The target is the arsenite efflux transporter metallochaperone ArsD, from Bacillaceae.

Target sequence: MATIEIFDPALCCATGVCGPSVDPELTRIATAIFLLEKRGIDIKRYNLANDAQFFVNEIKVQQLLEEKGIDVLPVVLVNKEVKKLGDYPTNDELEQWTGIPKMDLDKKEEKSKGISLL

Starting binder sequence: PSMPERVKNALLRIFREEFGERVSIVIKRLSKDAFEFKIRYRKRGEEVDVMEMRMHKDELPNFLSMLRNDKEVARLHLMLLRKAIKKAEAQ

Co-folded model of the target and the binder:
């Protein structure tokens, strides 16, 4: 069972609705995470501002920030091992790590998304 | 002072110990519920943006508490600013 941890920069929301810095990749990854969570995958996002204690407590992330600075974010850990730096996982990578088909991570209709995306 | 201003002042207290008055922060309201904290640095008379943080209003109280009460969180943000300033000075 893979545990995925994504250490984000300081974003006002995970879906990117916070002004001119909206990034379509934030929408893609937010959708993928929501669908993975529905499938029971243990996947978490930590925000540099509001979840700063997780950054402090993860030595691998702290060392990367000290070595490379803030542009190293996002940092992706899979089972506590660094798997990606500087970009969010692609849906192909998420399939590789979780076994969930990438076609199931890219939904066009969201009838009842709920509040989990928040 | 408002909650965004309290966060700004807490950040400035941390940052100005090392960088003095060369560091300033501009608060920009992005929406009804969201703010951007743009950290600026004076390089040879020119102010440049070196770092930014965007937060929902509901995140501000917890962030303020961490800045005031957790030395490691304070050190993390100072280290990140230091690296951002070093990058800006190299340009």
């Amino acid at each position: 069972m893979a545990t995925i941890e994504i250490f984000d920069p300081a974003l006002c929301c995970a879906t990117g609705v916070c002004g001119p810095s909206v990034d379509p990749e934030l929408t893609r990854i937010a959708t993928a995470i929501f669908l993975l969570e529905k499938r029971g995958i243990d996947i978490k996002r930590y925000n540099l501002a509001n979840d700063a204690q997780f950054f402090v407590n993860e030595i691998k992330v702290q060392q990367l920030l000290e070595e490379k600075g803030i542009d190293v974010l996002p940092v992706v850990l899979v089972n506590k091992e660094v798997k990606k730096l500087g970009d969010y996982p692609t849906n192909d990578e998420l399939e590789q790590w979780t076994g969930i088909p990438k076609m199931d991570l890219d939904k066009k209709e969201e009838k009842s998304k709920g509040i989990s995306l928040l | 002072p408002s909650m965004p201003e309290r966060v700004k002042n807490a950040l400035l207290r941390i940052f100005r110990e090392e960088f003095g008055e060369r560091v300033s922060i501009v608060i920009k309201r992005l929406s009804k519920d969201a703010f951007e904290f743009k950290i600026r640095y004076r390089k040879r008379g020119e102010e440049v943006d070196v770092m930014e943080m965007r937060m929902h209003k509901d995140e501000l109280p917890n962030f303020l508490s961490m800045l005031r009460n957790d030395k490691e969180v304070a050190r993390l943000h100072l280290m990140l600013l230091r690296k951002a300033i070093k990058k800006a000075e190299a340009q």

All the structures and binding effects described here were computed, not measured.

Trial 1 made the change K87H in the binder's third helix, where the lysine formed a salt bridge with the target's D71. By the model, the variant was less likely to bind than the starting design, which remained the baseline. H87 found no lasting contact with the target. Histidine is shorter than lysine and mostly uncharged at neutral pH, so it probably could not replace the charge pair.

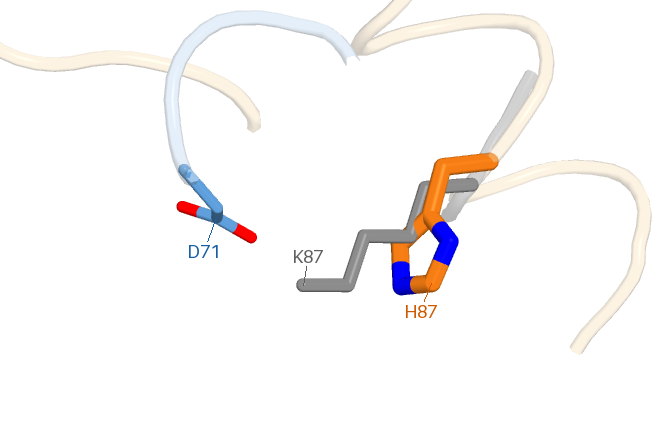
K87H beside the target's D71, with the old side chain in gray, the new one in orange and target residues in blue. Throughout, dashed lines are the polar contacts of just the one model drawn; a bond that most other predictions lack is treated as absent in the text.

Trial 2 tried L80F on the same helix. The leucine sat against a hydrophobic patch made by the target's L48, L65 and I70. Predicted binding became far less likely, and the change was dropped. The model could not place this variant on the target with confidence, so there were no new contacts to read. A rigid aromatic ring may simply have been too big for the space.

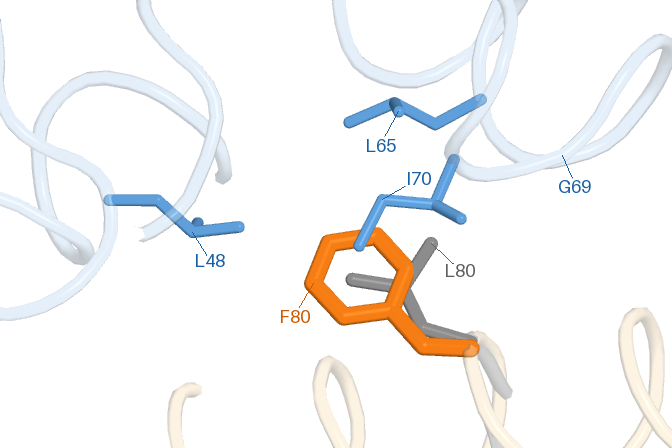
L80F with the target's L48, L65, G69 and I70.

Trial 3 made L30A in the binder's first strand, where the leucine only grazed the target's C12. This design came out less likely to bind in the model and was set aside. A30 brushed the target's C18 instead, and the binder's R54 lost its backbone hydrogen bond to the target's A10. The leucine may have helped hold the binder's sheet in position against that target loop, despite making little contact itself.

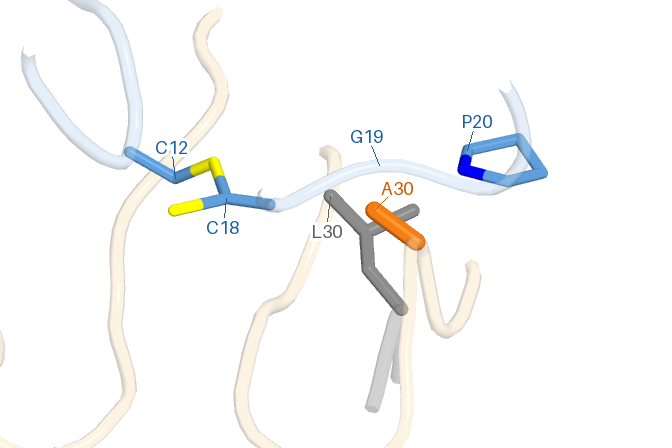
L30A with the target's C12, C18, G19 and P20.

Trial 4 combined L76F and L80I in the third helix. L76 rested on the target's V56, and L80 on its L48, L65 and I70. The model rated the pair less likely to bind, so the baseline stood. F76 spread across the target's L48, F55, V56 and L65, while I80 kept L65 and I70 but lost L48. The binder's K83 gained a hydrogen bond to the backbone of the target's E67, and the binder's M66 came off the target's A52. The ring may have crowded its neighbours, though this trial could not separate the two changes.

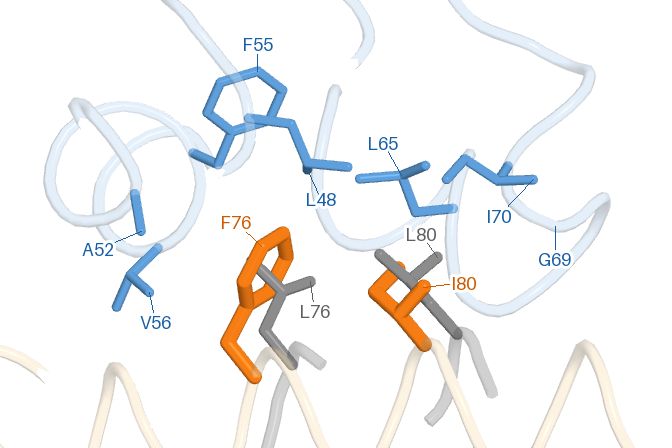
L76F and L80I with target residues including L48, F55, V56, L65 and I70.

Trial 5 paired E72A with M79K, also in the third helix. E72 lay against the target's V56, and M79 against its L65 and E66. Together the changes made binding more likely by the model, and this became the baseline. A72 still touched V56, and K79 formed a salt bridge with E66. The binder's K83 traded its packing against the target's E66 for a hydrogen bond to the backbone of E67. Removing an acid and adding a base plausibly suited a target surface carrying E66, E67 and D71, but neither change was tested alone.

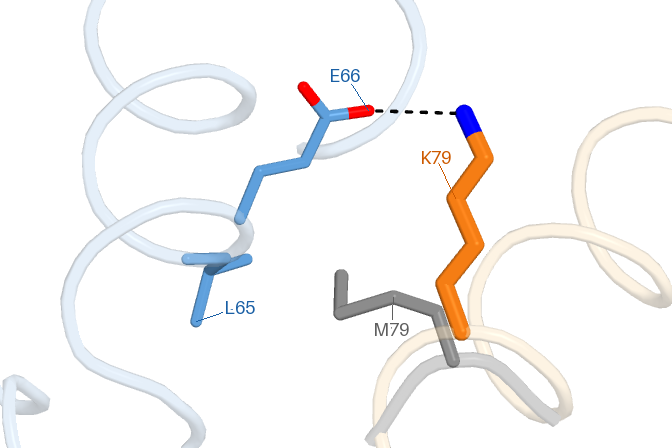
M79K with the target's L65 and E66.

Trial 6 made L80I by itself, with the leucine still nestled among the target's L48, L65 and I70. The result was more likely to bind, by the model, and was carried forward. This time I80 kept the whole patch, and the binder's K79 gained packing against the target's E66. Isoleucine is the same size as leucine but branches closer to the backbone, so the gain was probably one of shape. That cast suspicion on L76F in trial 4, although the baseline had changed in between.

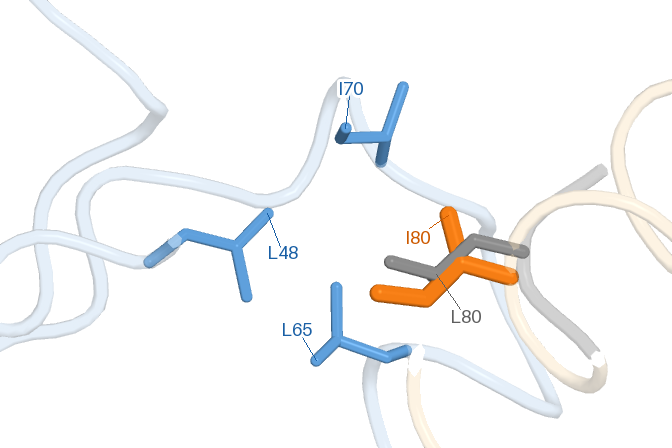
L80I with the target's L48, L65 and I70.

Trial 7 brought together M55I in the third strand and A84E in the third helix. M55 touched the target's A49, while A84 had no consistent contact. The computed likelihood of binding rose, and both changes entered the baseline. I55 stayed on A49, and E84 lay against the target's I70 and hydrogen-bonded to its backbone. Elsewhere, the binder's R54 and K83 gained packing against the target's C12 and E67, respectively. The binder's M51 left the target's I70, its N62 lost a hydrogen bond to the target's N50, and its K79 eased off the target's E66. The new backbone bond was an appealing explanation, but the more rigid isoleucine could also have contributed.

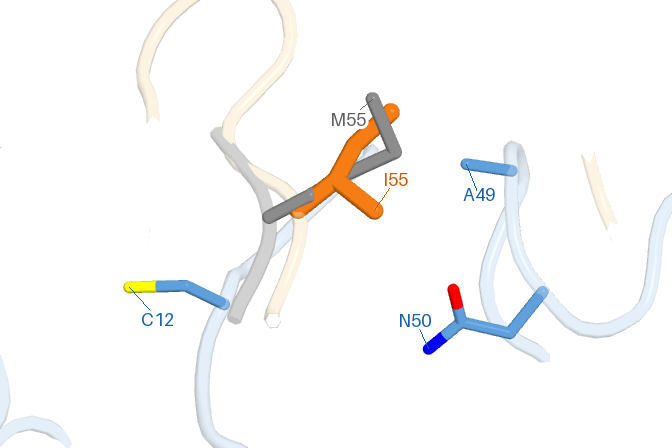
M55I with the target's C12, A49 and N50.

Trial 8 tested M53F in the third strand, where the methionine contacted the target's A10. The model found it about as likely to bind as the baseline, and it was not kept. F53 also lay against A10, and the binder's H77 settled against the target's L48. This site apparently had room for either hydrophobic side chain.

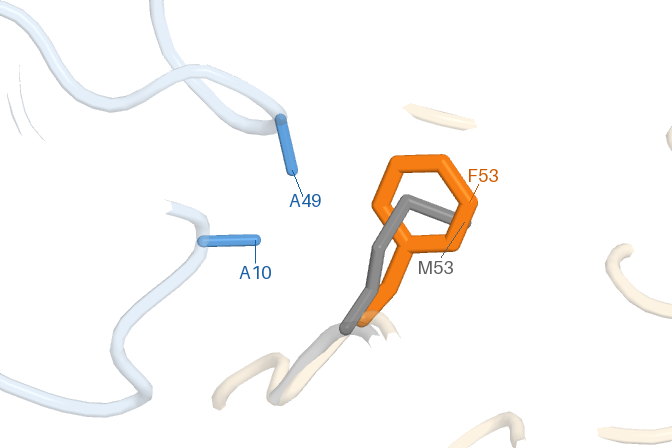
M53F with the target's A10 and A49.

Trial 9 combined L76F with E84I. In the baseline, L76 touched the target's F55 and V56, and E84 held the target's I70 through packing and the backbone hydrogen bond. The variant was far less likely to bind by the model and was discarded. It had no reliable predicted position on the target. Isoleucine's side chain cannot make the hydrogen bond, and the ring at 76 may again have caused crowding, so either or both could have been responsible.

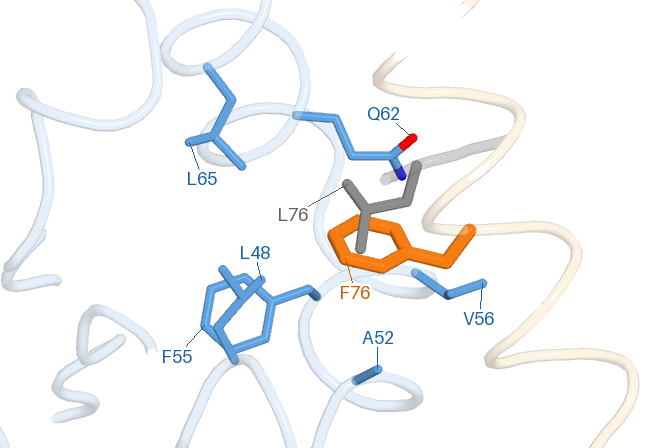
L76F with target residues including L48, F55, V56 and L65.

Trial 10 made A72G, removing the methyl group that touched the target's V56. The predicted chance of binding hardly moved, and alanine stayed. G72 was left only skimming V56, which suggested that this contact contributed little.

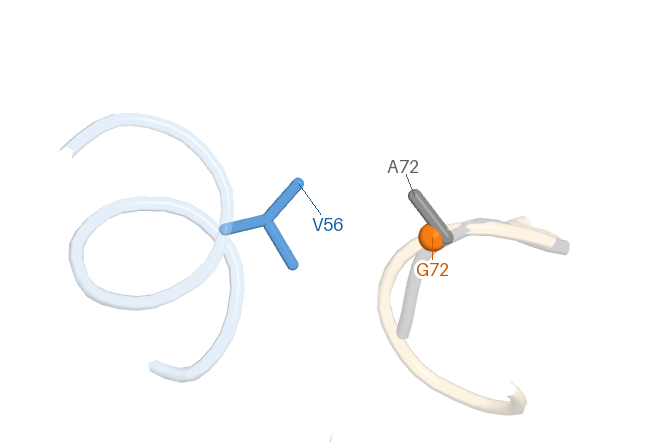
A72G with the target's V56.

Trial 11 introduced M66Q in the binder's second helix, where the methionine lay across the target's N50 and A52. By the model, binding was neither more nor less likely, so the baseline was unchanged. Q66 gave up that packing and hydrogen-bonded to the backbone of the target's A49. The binder's M53 also reached A49, and its H77 reached the target's L48. These gains may have roughly offset the lost packing.

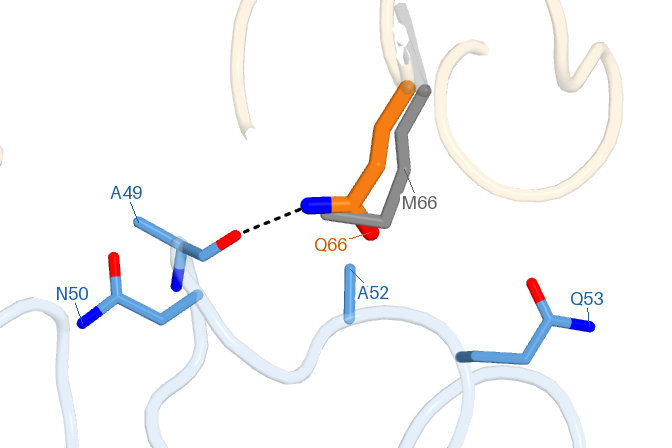
M66Q with the target's A49, N50, A52 and Q53.

Trial 12 made A34L in the second strand and M53R in the third. A34 sat against the target's C12, and M53 against its A10. Binding was predicted to be far less likely, and neither change was kept. Both contacts disappeared, leaving L34 just brushing the target's G19 and R53 its L48. New hydrogen bonds from the binder's E59 and N62 to the target's N47 and N50 did not compensate. Since phenylalanine had been tolerated at 53, arginine's charge in a nonpolar spot was a plausible problem, though L34 could have shared the blame.

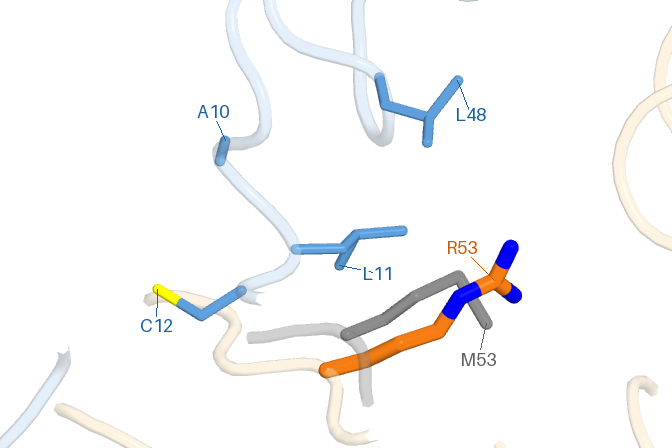
M53R with the target's A10, L11, C12 and L48.

Trial 13 joined K79Y with E84H. K79 by then made only glancing contact with the target's Q62 and E66, while E84 was hydrogen-bonded to the backbone of the target's I70 and lay against that residue. The model judged this design far less likely to bind, and the baseline held. No trustworthy binding arrangement emerged. Losing the positive charge near E66, losing the glutamate's hydrogen bond, or fitting rings onto this helix could each have mattered.

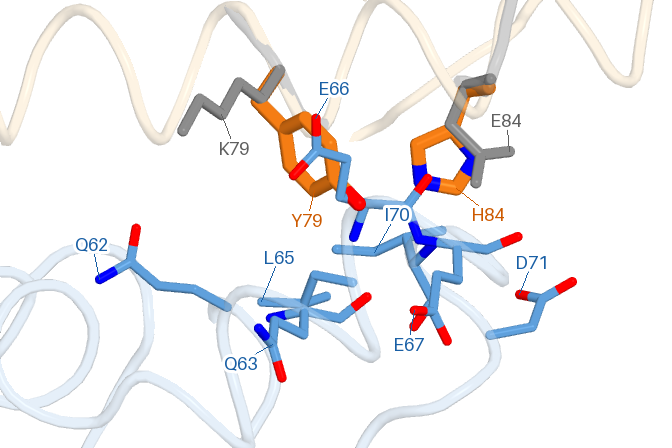
K79Y and E84H laid onto the baseline's pose, with target residues including Q62, E66, I70 and D71.

Trial 14 tried I55Y in the third strand with E59Q in the second helix. I55 touched the target's A49, and E59 its N50. This pair was less likely to bind in the model and was left behind. Both contacts survived, Q59 added a hydrogen bond to the backbone of the target's L11, and the binder's H56 met the target's C12. The contacts did not explain the decline.

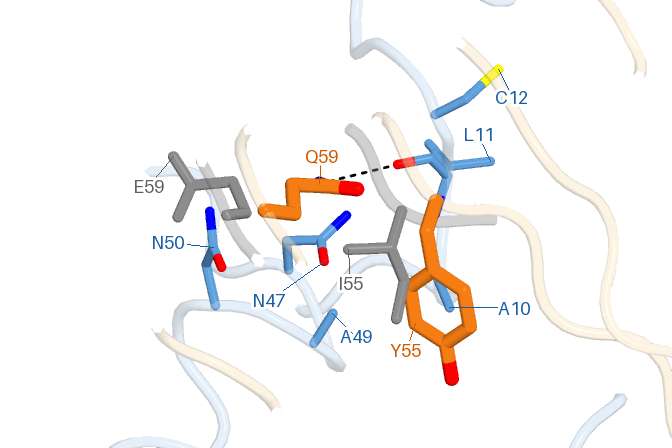
I55Y and E59Q with target residues including L11, C12, A49 and N50.

Trial 15 combined A34E with H77F in the third helix. A34 rested on the target's C12, and H77 lightly touched its L48 and A52. The modelled likelihood of binding stayed about level, so the pair was not adopted. F77 made firmer contact with L48, while E34 only grazed the target's C13. The binder's K79 regained packing against the target's E66, but its R54 lost the backbone hydrogen bond to the target's C12, and its L76 lost the target's F55. Gains and losses may have cancelled.

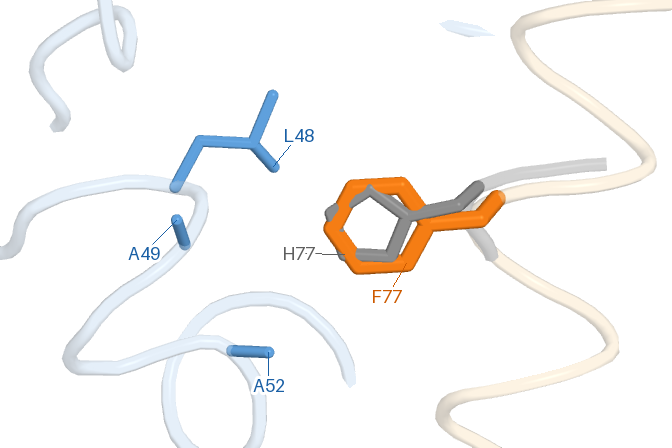
H77F, shown from the variant that also carried A34E, with the target's L48, A49 and A52.

Trial 16 made H77F alone, replacing the histidine at the fringe of the target's L48 and A52. It too was about as likely to bind as the baseline, by the model, and was not kept. F77 again pressed against L48, and the binder's L76 again lost the target's F55, so one hydrophobic contact seemed to displace another. The comparison also implied that A34E had had little net effect.

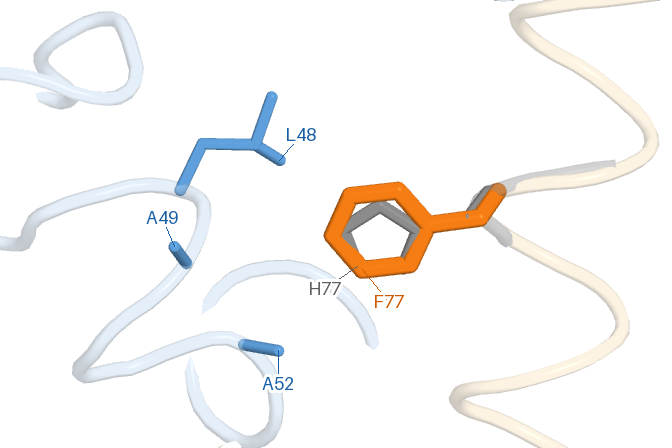
H77F alone with the target's L48, A49 and A52.

The best design overall was therefore the one from trial 7, carrying M55I, E72A, M79K, L80I and A84E. By the model, it was far more likely to bind than the starting design, and its interface was predicted with confidence.

Final binder sequence: PSMPERVKNALLRIFREEFGERVSIVIKRLSKDAFEFKIRYRKRGEEVDVMEMRIHKDELPNFLSMLRNDKAVARLHLKILRKEIKKAEAQ

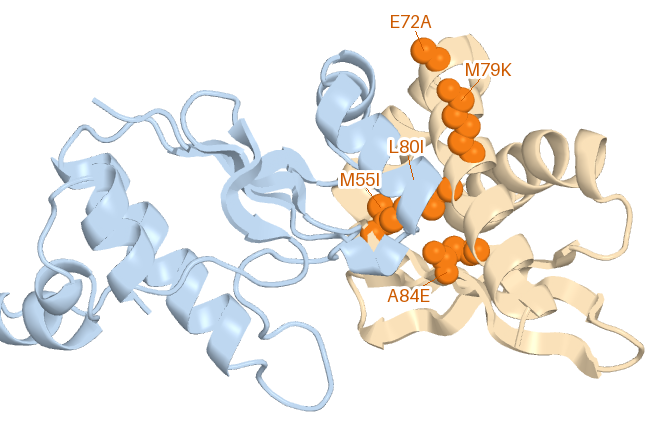
The whole final complex, with the target in pale blue, the binder in pale orange and the side chains that differ from the start as orange spheres.

For this target, the predictions favored a binder helix with medium-sized aliphatic side chains on the hydrophobic patch. Isoleucine at binder position 80 suited the target's L48, L65 and I70, and leucine at 76 covered its F55 and V56. Every design with phenylalanine at either position fared worse, although only L80F was tested alone.

Around that patch, the model favored lysine at 87 for the target's D71, while the binder's K83, never varied, lay along the target's E66 to G69. Lysine at 79, near the target's E66, and glutamate at 84, bonded to the backbone of its I70, each arrived in a favorable pair of changes. Their individual value remained uncertain.

On the binder's sheet, the favored design paired the backbone of R54 with the target's A10 and C12, kept hydrophobic residues at 53 and 55 against the target's A10 and A49, and retained L30. Binder positions 66, 72 and 77 tolerated the alternatives tried. The predictions argued against histidine at 87, trimming L30 and the A34L and M53R combination, and they did not reward extra contacts for their own sake.